Student: The target is a bacterial Sm domain-containing protein.

Target sequence: MLKKQTLFDDFLRGLLEENADVSIFLINGVRLQGWLDAFDDQVIILKGDLMQLVFRHAVSTVVPNKNVAIPELSKGARV

Starting nanobody, numbered sequentially: EVQLQASGGGFVQPGGSLRLSCAASGATLSTYAAGWFRQAPGKEREFVSAILGGDSTTHYYADSVKGRFTISRDNSKNTVYLQMNSLRAEDTATYYCAWMSDTGLVLASIYWGQGTQVTVSS

Co-folded model of the target and the binder:
């Protein structure tokens, strides 16, 4: 129940801590680009030319422009 | 031309309350979402609260303000409000209102008002 949220939250937190430039792909295929400012269980705040509040349910994929250190979860993790 | 007038800032002691207003002119905004953002000296602008447009009562709050701040809107006055209760020193910032386009998947700030200063100090 909480493990899926924990993995994705760990990924987002890594991007936030690395100040990574990211692309967020929405479920309708639109691509947004910027830097993460904050997130919670409902929204991601993406900053760039505009400040955008991206609904978590609308996110298909988050792609960093560079490799980001993400907590290792391959040991015994089940998604 | 769209113009936003933010008001209601001021000096207040910790634990106090303020009510910010953001009145819009130059367009009907009942279908737009609206939001509040803030920026403390030396920090980047951060999200505070947003409310969806139309007849929606759907709203969002940053974790740091949940339970203390309430966003609301009055479409007949083209105005969005932020009621700020139980204010703390860390709430000190310039507060900005924004009107936001809403695609159903994302809100994007497209019109900004001038800021109104909120200072919480003993």
């Amino acid at each position: 129940m909480l493990k899926k949220q924990t993995l994705f939250d760990d990924f987002l937190r890594g991007l936030l801590e690395e100040n990574a430039d990211v692309s967020i792909f929405l479920i309708n295929g639109v691509r947004l680009q910027g830097w993460l400012d904050a997130f919670d269980d409902q929204v991601i705040i993406l900053k760039g030319d505009l400040m955008q509040l991206v609904f978590r349910h609308a996110v298909s994929t988050v792609v960093p422009n560079k490799n980001v250190a993400i907590p290792e979860l391959s040991k015994g993790a089940r998604v | 031309e769209v113009q936003l007038q933010a008001s209601g800032g001021g000096f207040v002691q910790p634990g106090g309350s303020l009510r910010l207003s953001c009145a819009a002119s130059g367009a009907t905004l009942s279908t737009y979402a609206a939001g509040w953002f803030r920026q403390a000296p030396g920090k980047e602008r951060e999200f505070v609260s947003a409310i969806l447009g139309g007849d929606s009562t759907t709203h969002y709050y940053a974790d740091s303000v949940k339970g203390r701040f309430t966003i609301s809107r009055d479409n007949s006055k083209n105005t969005v409000y932020l009621q700020m209760n139980s204010l703390r020193a860390e709430d000190t910032a310039t507060y900005y209102c924004a009107w936001m386009s809403d695609t159903g998947l994302v809100l994007a700030s497209i019109y900004w008002g001038q800021g109104t200063q909120v200072t919480v100090s003993s």

Tutor: All the structures and binding effects here are predicted from modelled interfaces, not measured.

Student: The first round mutates the binder with Leu52Trp, Leu105Met and Ser109Pro. Leu52 grazes target Phe55, and Ser109 hydrogen-bonds to target Met51's backbone. Leu105 rests against target Leu26, Ile27, Asn28 and Ala58, with a backbone bond to Phe55. Do these mutations weaken binding?

Tutor: No, they are predicted to strengthen it, and all three are kept. Trp52 lies against target Leu53 and Phe55, Met105 retains leucine's contacts, and Pro109 loses the bonds to Met51. Binder Arg45 also gains a hydrogen bond to target Lys47, involving the backbone. Tryptophan's broad ring may cover more hydrophobic surface, though no mutation is tested alone.

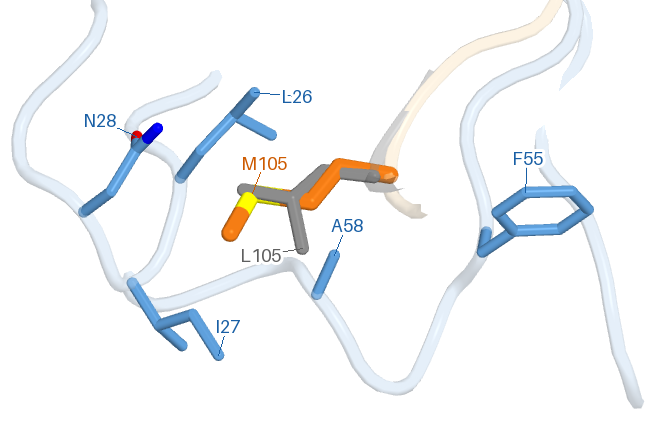
Leu105Met beside target Leu26, Ile27, Asn28, Phe55 and Ala58, with the old side chain gray, the new one orange and the target's residues blue. Each close-up shows one of several predicted models, with close polar atoms joined by dashes; the description keeps to bonds found in a majority of the models.

Student: Met105 now sits among target Leu26, Ile27, Asn28 and Ala58. Were the binder to carry Met105Val, how would it compare with the best design so far?

Tutor: Likely far worse, with no reliable bound structure emerging. Valine is short and branches beside the backbone, so it may not reach a patch that both leucine and methionine can.

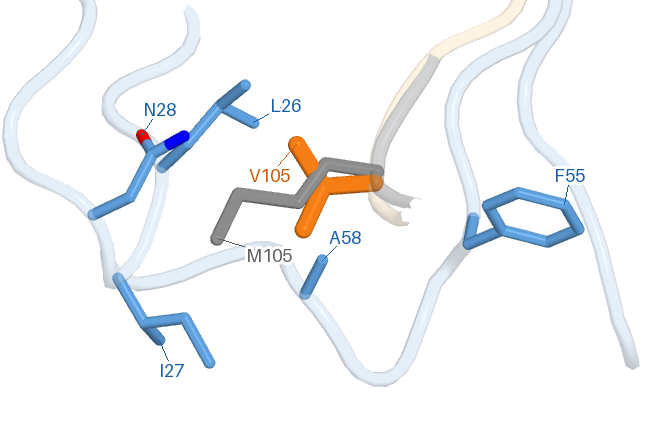
Met105Val near target Leu26, Ile27, Asn28, Phe55 and Ala58.

Student: Can I order Ala50Ser, Gly104Leu and Leu107Gln without worrying about losing binding? Ala50 brushes target Leu53, and Gly104 skims target Phe55 and His57. Leu107 leans on Leu53 and Phe55 and makes a backbone bond to Leu53.

Tutor: No, predicted binding drops sharply, and the binder finds no convincing placement. Glutamine would put a polar amide against hydrophobic side chains, but either other mutation could contribute.

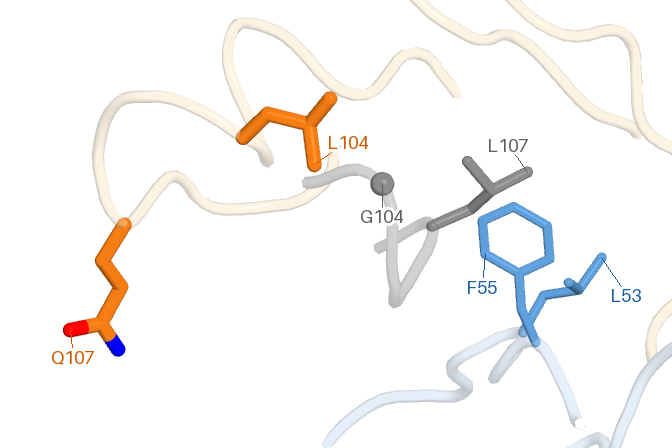
Leu107Gln and Gly104Leu laid onto the earlier design's pose, with target Leu53 and Phe55.

Student: Can you tell me whether Ala50Ile, at that light contact with target Leu53, damages the interface?

Tutor: Yes, binding likely suffers badly, and the modelled complex is unreliable. A light contact need not mean spare room: isoleucine may crowd the target or the binder's own side chains.

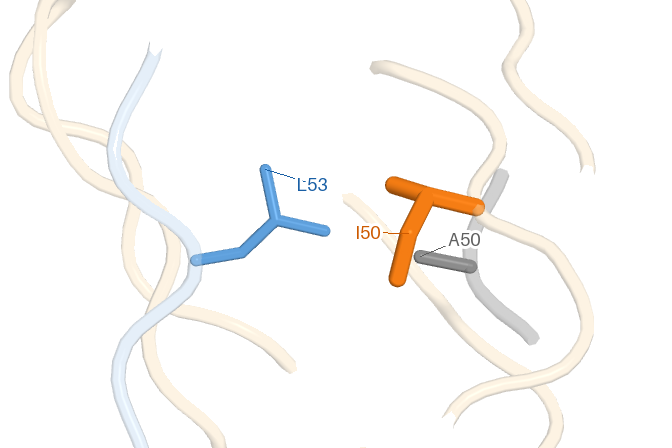
Ala50Ile near target Leu53.

Student: Binder Asp102 only just reaches target Phe55. Does Asp102Ile make for a weaker binder?

Tutor: Yes, much weaker in the prediction, with no dependable binding arrangement. Isoleucine might seem a better partner for an aromatic ring, so the contacts don't explain this. Aspartate perhaps helps shape the CDR3 loop.

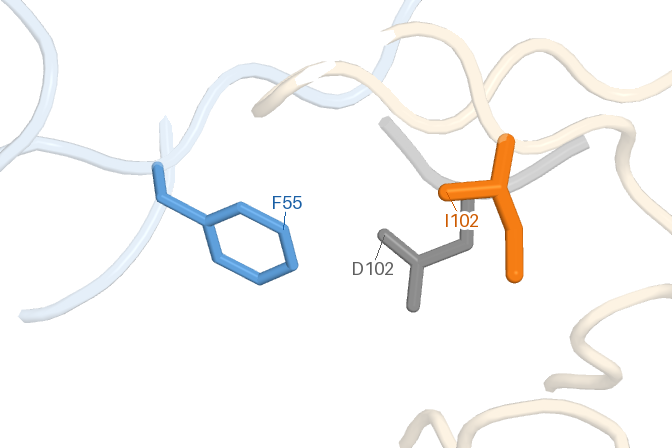
Asp102Ile near target Phe55.

Student: Binder Val106 touches target Gln52 and Val54. How would Val106Leu fare against the best design so far?

Tutor: Likely better, and it is carried forward. Leu106 contacts target Leu32 and Val54, while binder Asp102 settles against Phe55. Leucine's extra length plausibly helps it fill the hydrophobic space toward Leu32.

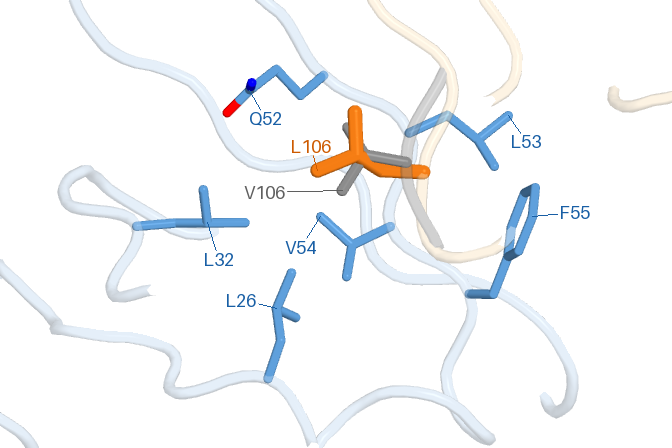
Val106Leu among target Leu26, Leu32, Gln52, Leu53, Val54 and Phe55.

Student: Could I order Trp52Leu, Met105Leu and Pro109Ala without losing binding? Trp52 covers target Leu53 and Phe55, Met105 occupies the target's Leu26 patch, and Pro109 grazes target Met51.

Tutor: No, expect a large drop. Leu52 reaches only Phe55, while Leu105 and Ala109 keep their predecessors' contacts. The salt bridge from binder Glu44 to target Lys47 also disappears. Losing both tryptophan's coverage and proline's stiffness could loosen the fit, but their shares can't be separated.

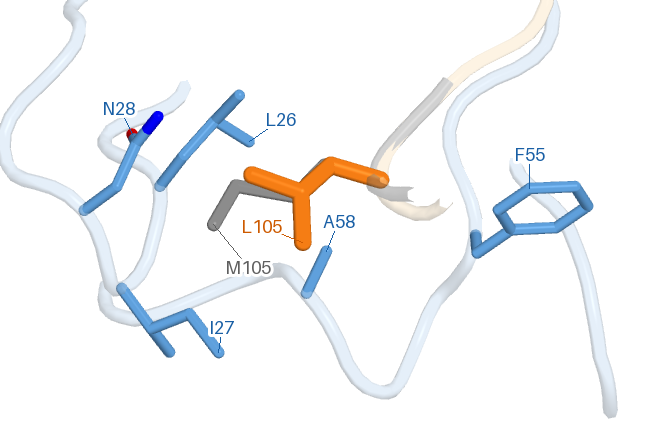
Met105Leu with target Leu26, Ile27, Asn28, Phe55 and Ala58.

Student: Next come Asp102Pro, Leu106Tyr and Ala108Lys. On the target, Asp102 contacts Phe55, Leu106 contacts Leu32 and Val54, and Ala108 brushes Gln52. Do they damage the interface?

Tutor: Yes, severely by prediction, leaving no trustworthy complex. Tyrosine may be too bulky for leucine's niche, proline could distort the loop, and lysine adds length and charge. Any might be responsible.

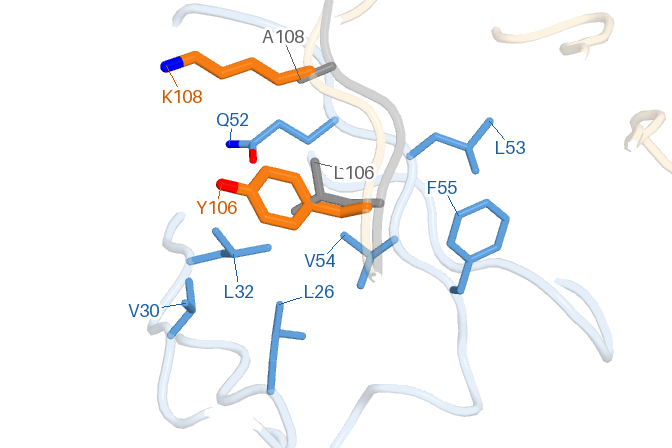
Leu106Tyr and Ala108Lys near target Leu26, Leu32, Gln52, Leu53, Val54 and Phe55.

Student: Do Gly104Glu, Leu107Tyr and Ala108Val weaken binding? Gly104 lies just beside target Phe55 and His57, Leu107 rests on target Leu53 and Phe55, and Ala108 skims target Gln52.

Tutor: Yes, predicted binding is far weaker, and the binder's position is uncertain. As in the third round, Gly104 and Leu107 change together. The loop may need glycine's flexibility, leucine's shape, or both.

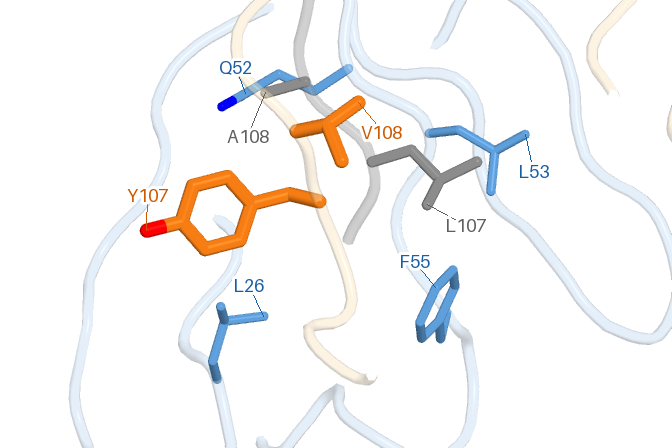
Leu107Tyr and Ala108Val laid onto the earlier design's pose, with target Leu26, Gln52, Leu53 and Phe55.

Student: Suppose the binder carries Met105Leu, Leu106Val and Leu107Val. Those positions meet the target's Leu26 patch, its Leu32 and Val54, and its Leu53 and Phe55, respectively. How does it compare with the best design so far?

Tutor: Likely much worse, with no credible bound model. The starting design has a modelled interface with Leu105 and Val106, so suspicion falls on Val107, which may be too short. Still, it isn't isolated, and Val106 undoes an earlier gain.

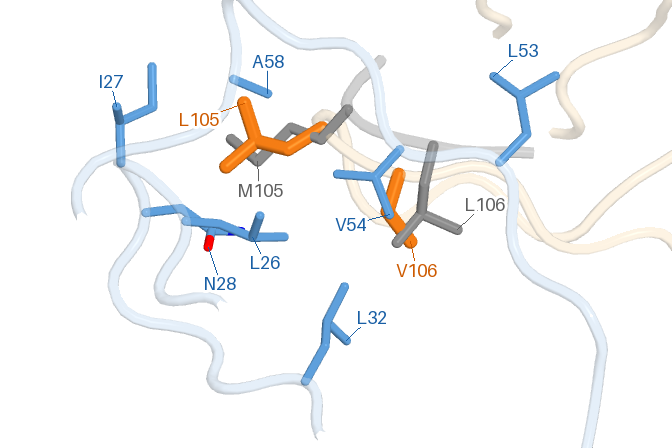
Met105Leu and Leu106Val near target Leu26, Ile27, Asn28, Leu32, Leu53, Val54 and Ala58.

Student: Can I safely order Gly104Tyr, Met105Trp and Leu106Tyr? Gly104 grazes target Phe55 and His57, Met105 lies by target Leu26 and Ala58, and Leu106 meets target Leu32 and Val54.

Tutor: No, binding likely falls steeply, and no placement is convincing. Three consecutive aromatic rings may overcrowd a stretch whose backbone must approach the target closely to hydrogen-bond.

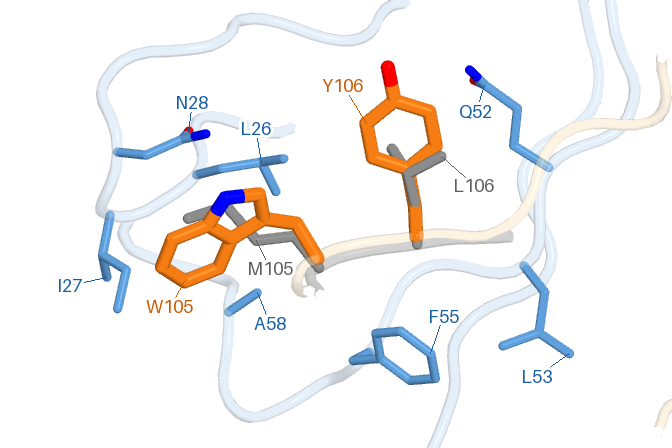
Met105Trp and Leu106Tyr near target Leu26, Ile27, Asn28, Gln52, Leu53, Phe55 and Ala58.

Student: Would Asp102Val, Met105Trp and Leu107Trp harm the interface? Asp102 touches target Phe55, while Met105 and Leu107 add side-chain packing to their backbone bonds with target Phe55 and Leu53.

Tutor: Yes, the predicted loss is large, without a reliable complex. The tryptophans could pry the backbones apart. However, Asp102Ile has a similar result alone, so the related valine might be enough.

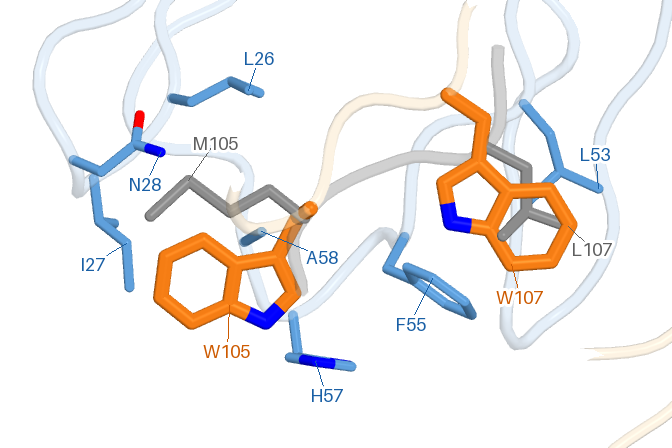
Met105Trp and Leu107Trp near target Leu26, Ile27, Asn28, Leu53, Phe55, His57 and Ala58.

Student: Do Met105Leu, Leu106Val and Pro109Ala give a weaker binder? Met105's partners include target Ile27, Leu106 touches target Leu32 and Val54, and Pro109 lightly meets target Met51.

Tutor: Yes, far weaker as modelled, and the binder shifts. Leu105 loses Ile27, Val106 trades Leu32 for target Leu26 and Gln52, and binder Trp52 leaves target Leu53. Binder Asp63 also nears the like-charged target Asp41. Ala109 gains a backbone bond to Met51, which proline cannot donate, but that apparently doesn't compensate.

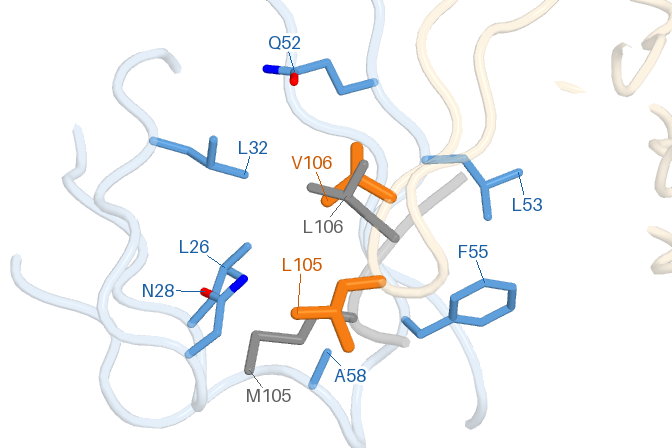
Met105Leu and Leu106Val with target Leu26, Asn28, Leu32, Gln52, Leu53, Phe55 and Ala58.

Student: Binder Thr28 and Thr58 make no lasting target contact, and Ala108 brushes target Gln52. How would Thr28Ser, Thr58Ser and Ala108Thr fare against the best design so far?

Tutor: Likely better, and all three stay. Thr108 nestles against Gln52 and hydrogen-bonds to it. Binder Leu106 gains contact with Gln52 too, while Asp102 loses its packing on Phe55. A hydroxyl suits glutamine's amide, and neither serine engages the target steadily, so Thr108 is the plausible contributor, though untested alone.

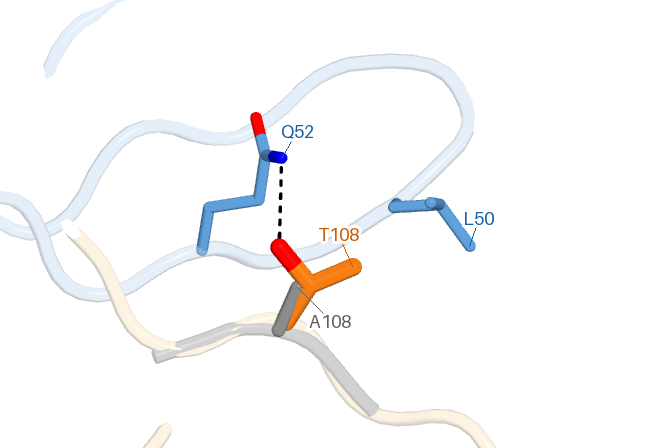
Ala108Thr beside target Leu50 and Gln52.

Student: Binder Pro109 now rests against target Met51. Can I order Pro109Trp without risking binding?

Tutor: No, a large loss is predicted, with no dependable bound structure. Tryptophan may not fit beside Met51, and it gives up proline's restraint on the loop.

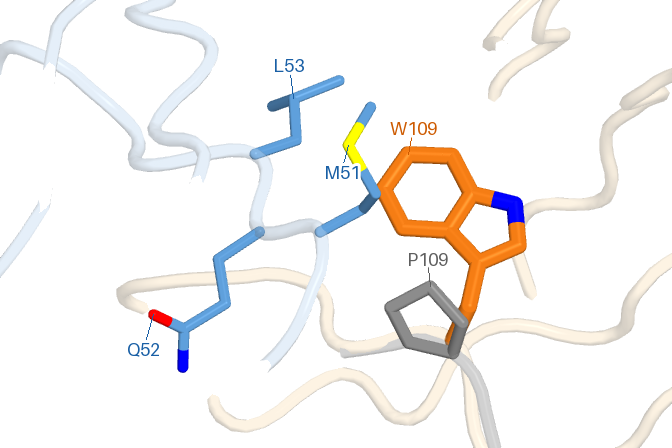
Pro109Trp near target Met51, Gln52 and Leu53.

Student: Do Trp52Leu, Met105Leu and Leu106Val damage the interface? On the target, Trp52 now spans Val43, Leu53 and Phe55, Met105 holds the Leu26 patch, and Leu106 touches Leu32, Gln52 and Val54.

Tutor: Yes, binding likely suffers, though less than in the other losses. Leu52 merely grazes Phe55, whereas Leu105 and Val106 keep the old contacts, with Val106 adding target Leu26. Binder Glu44 also ends up near the like-charged target Asp37. Lost tryptophan coverage is a reasonable explanation, alongside the reversal of Val106Leu.

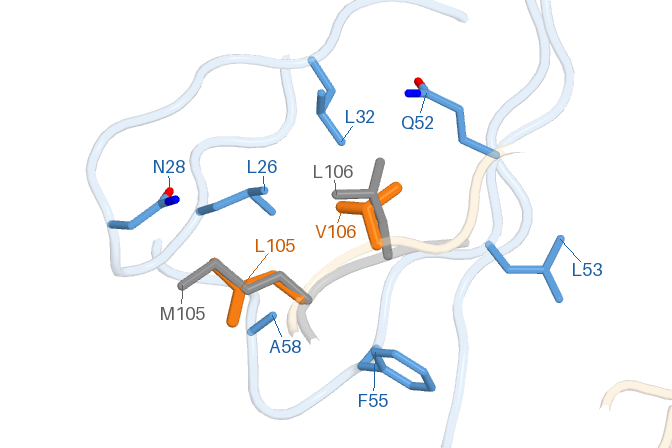
Met105Leu and Leu106Val with target Leu26, Asn28, Leu32, Gln52, Leu53, Phe55 and Ala58.

Student: Which design is best overall?

Tutor: The one from round fourteen, carrying Thr28Ser, Leu52Trp, Thr58Ser, Leu105Met, Val106Leu, Ala108Thr and Ser109Pro. It is predicted to bind far better than the start, with moderate confidence in its interface.

Final sequence: EVQLQASGGGFVQPGGSLRLSCAASGASLSTYAAGWFRQAPGKEREFVSAIWGGDSTSHYYADSVKGRFTISRDNSKNTVYLQMNSLRAEDTATYYCAWMSDTGMLLTPIYWGQGTQVTVSS

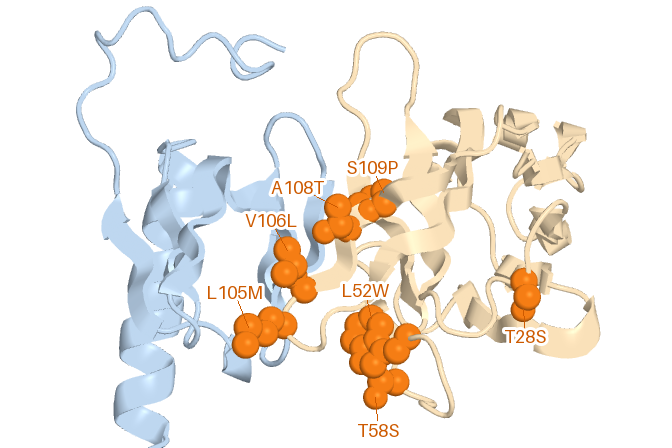
The whole final complex, with the target pale blue, the binder pale orange and side chains that differ from the start as orange spheres.

Student: What does this target want from a binder?

Tutor: The predictions favor a CDR3 running along the target's strand from Met51 to Phe55, secured by backbone bonds from binder Met105 and Leu107. Its side chains should be hydrophobic and moderately sized: methionine at 105 for the Leu26 patch, leucine at 106 for Leu32 and Val54, and leucine at 107 for Leu53 and Phe55. Threonine at 108 suits target Gln52, and compact proline at 109 suits target Met51.

Outside that loop, they favor aromatic cover. Binder Trp52, Tyr60, Phe47 and Phe37 together shield target Val43, Ile45, Met51, Leu53 and Phe55, while binder Glu44 and Arg45 engage target Lys47.

They disfavor valine at binder position 105, isoleucine at 50 or 102, and tryptophan at 109, each costly alone. Replacing Gly104 or Leu107, or putting aromatic rings at 105 to 107, also looks risky, although that evidence comes only from combined mutations.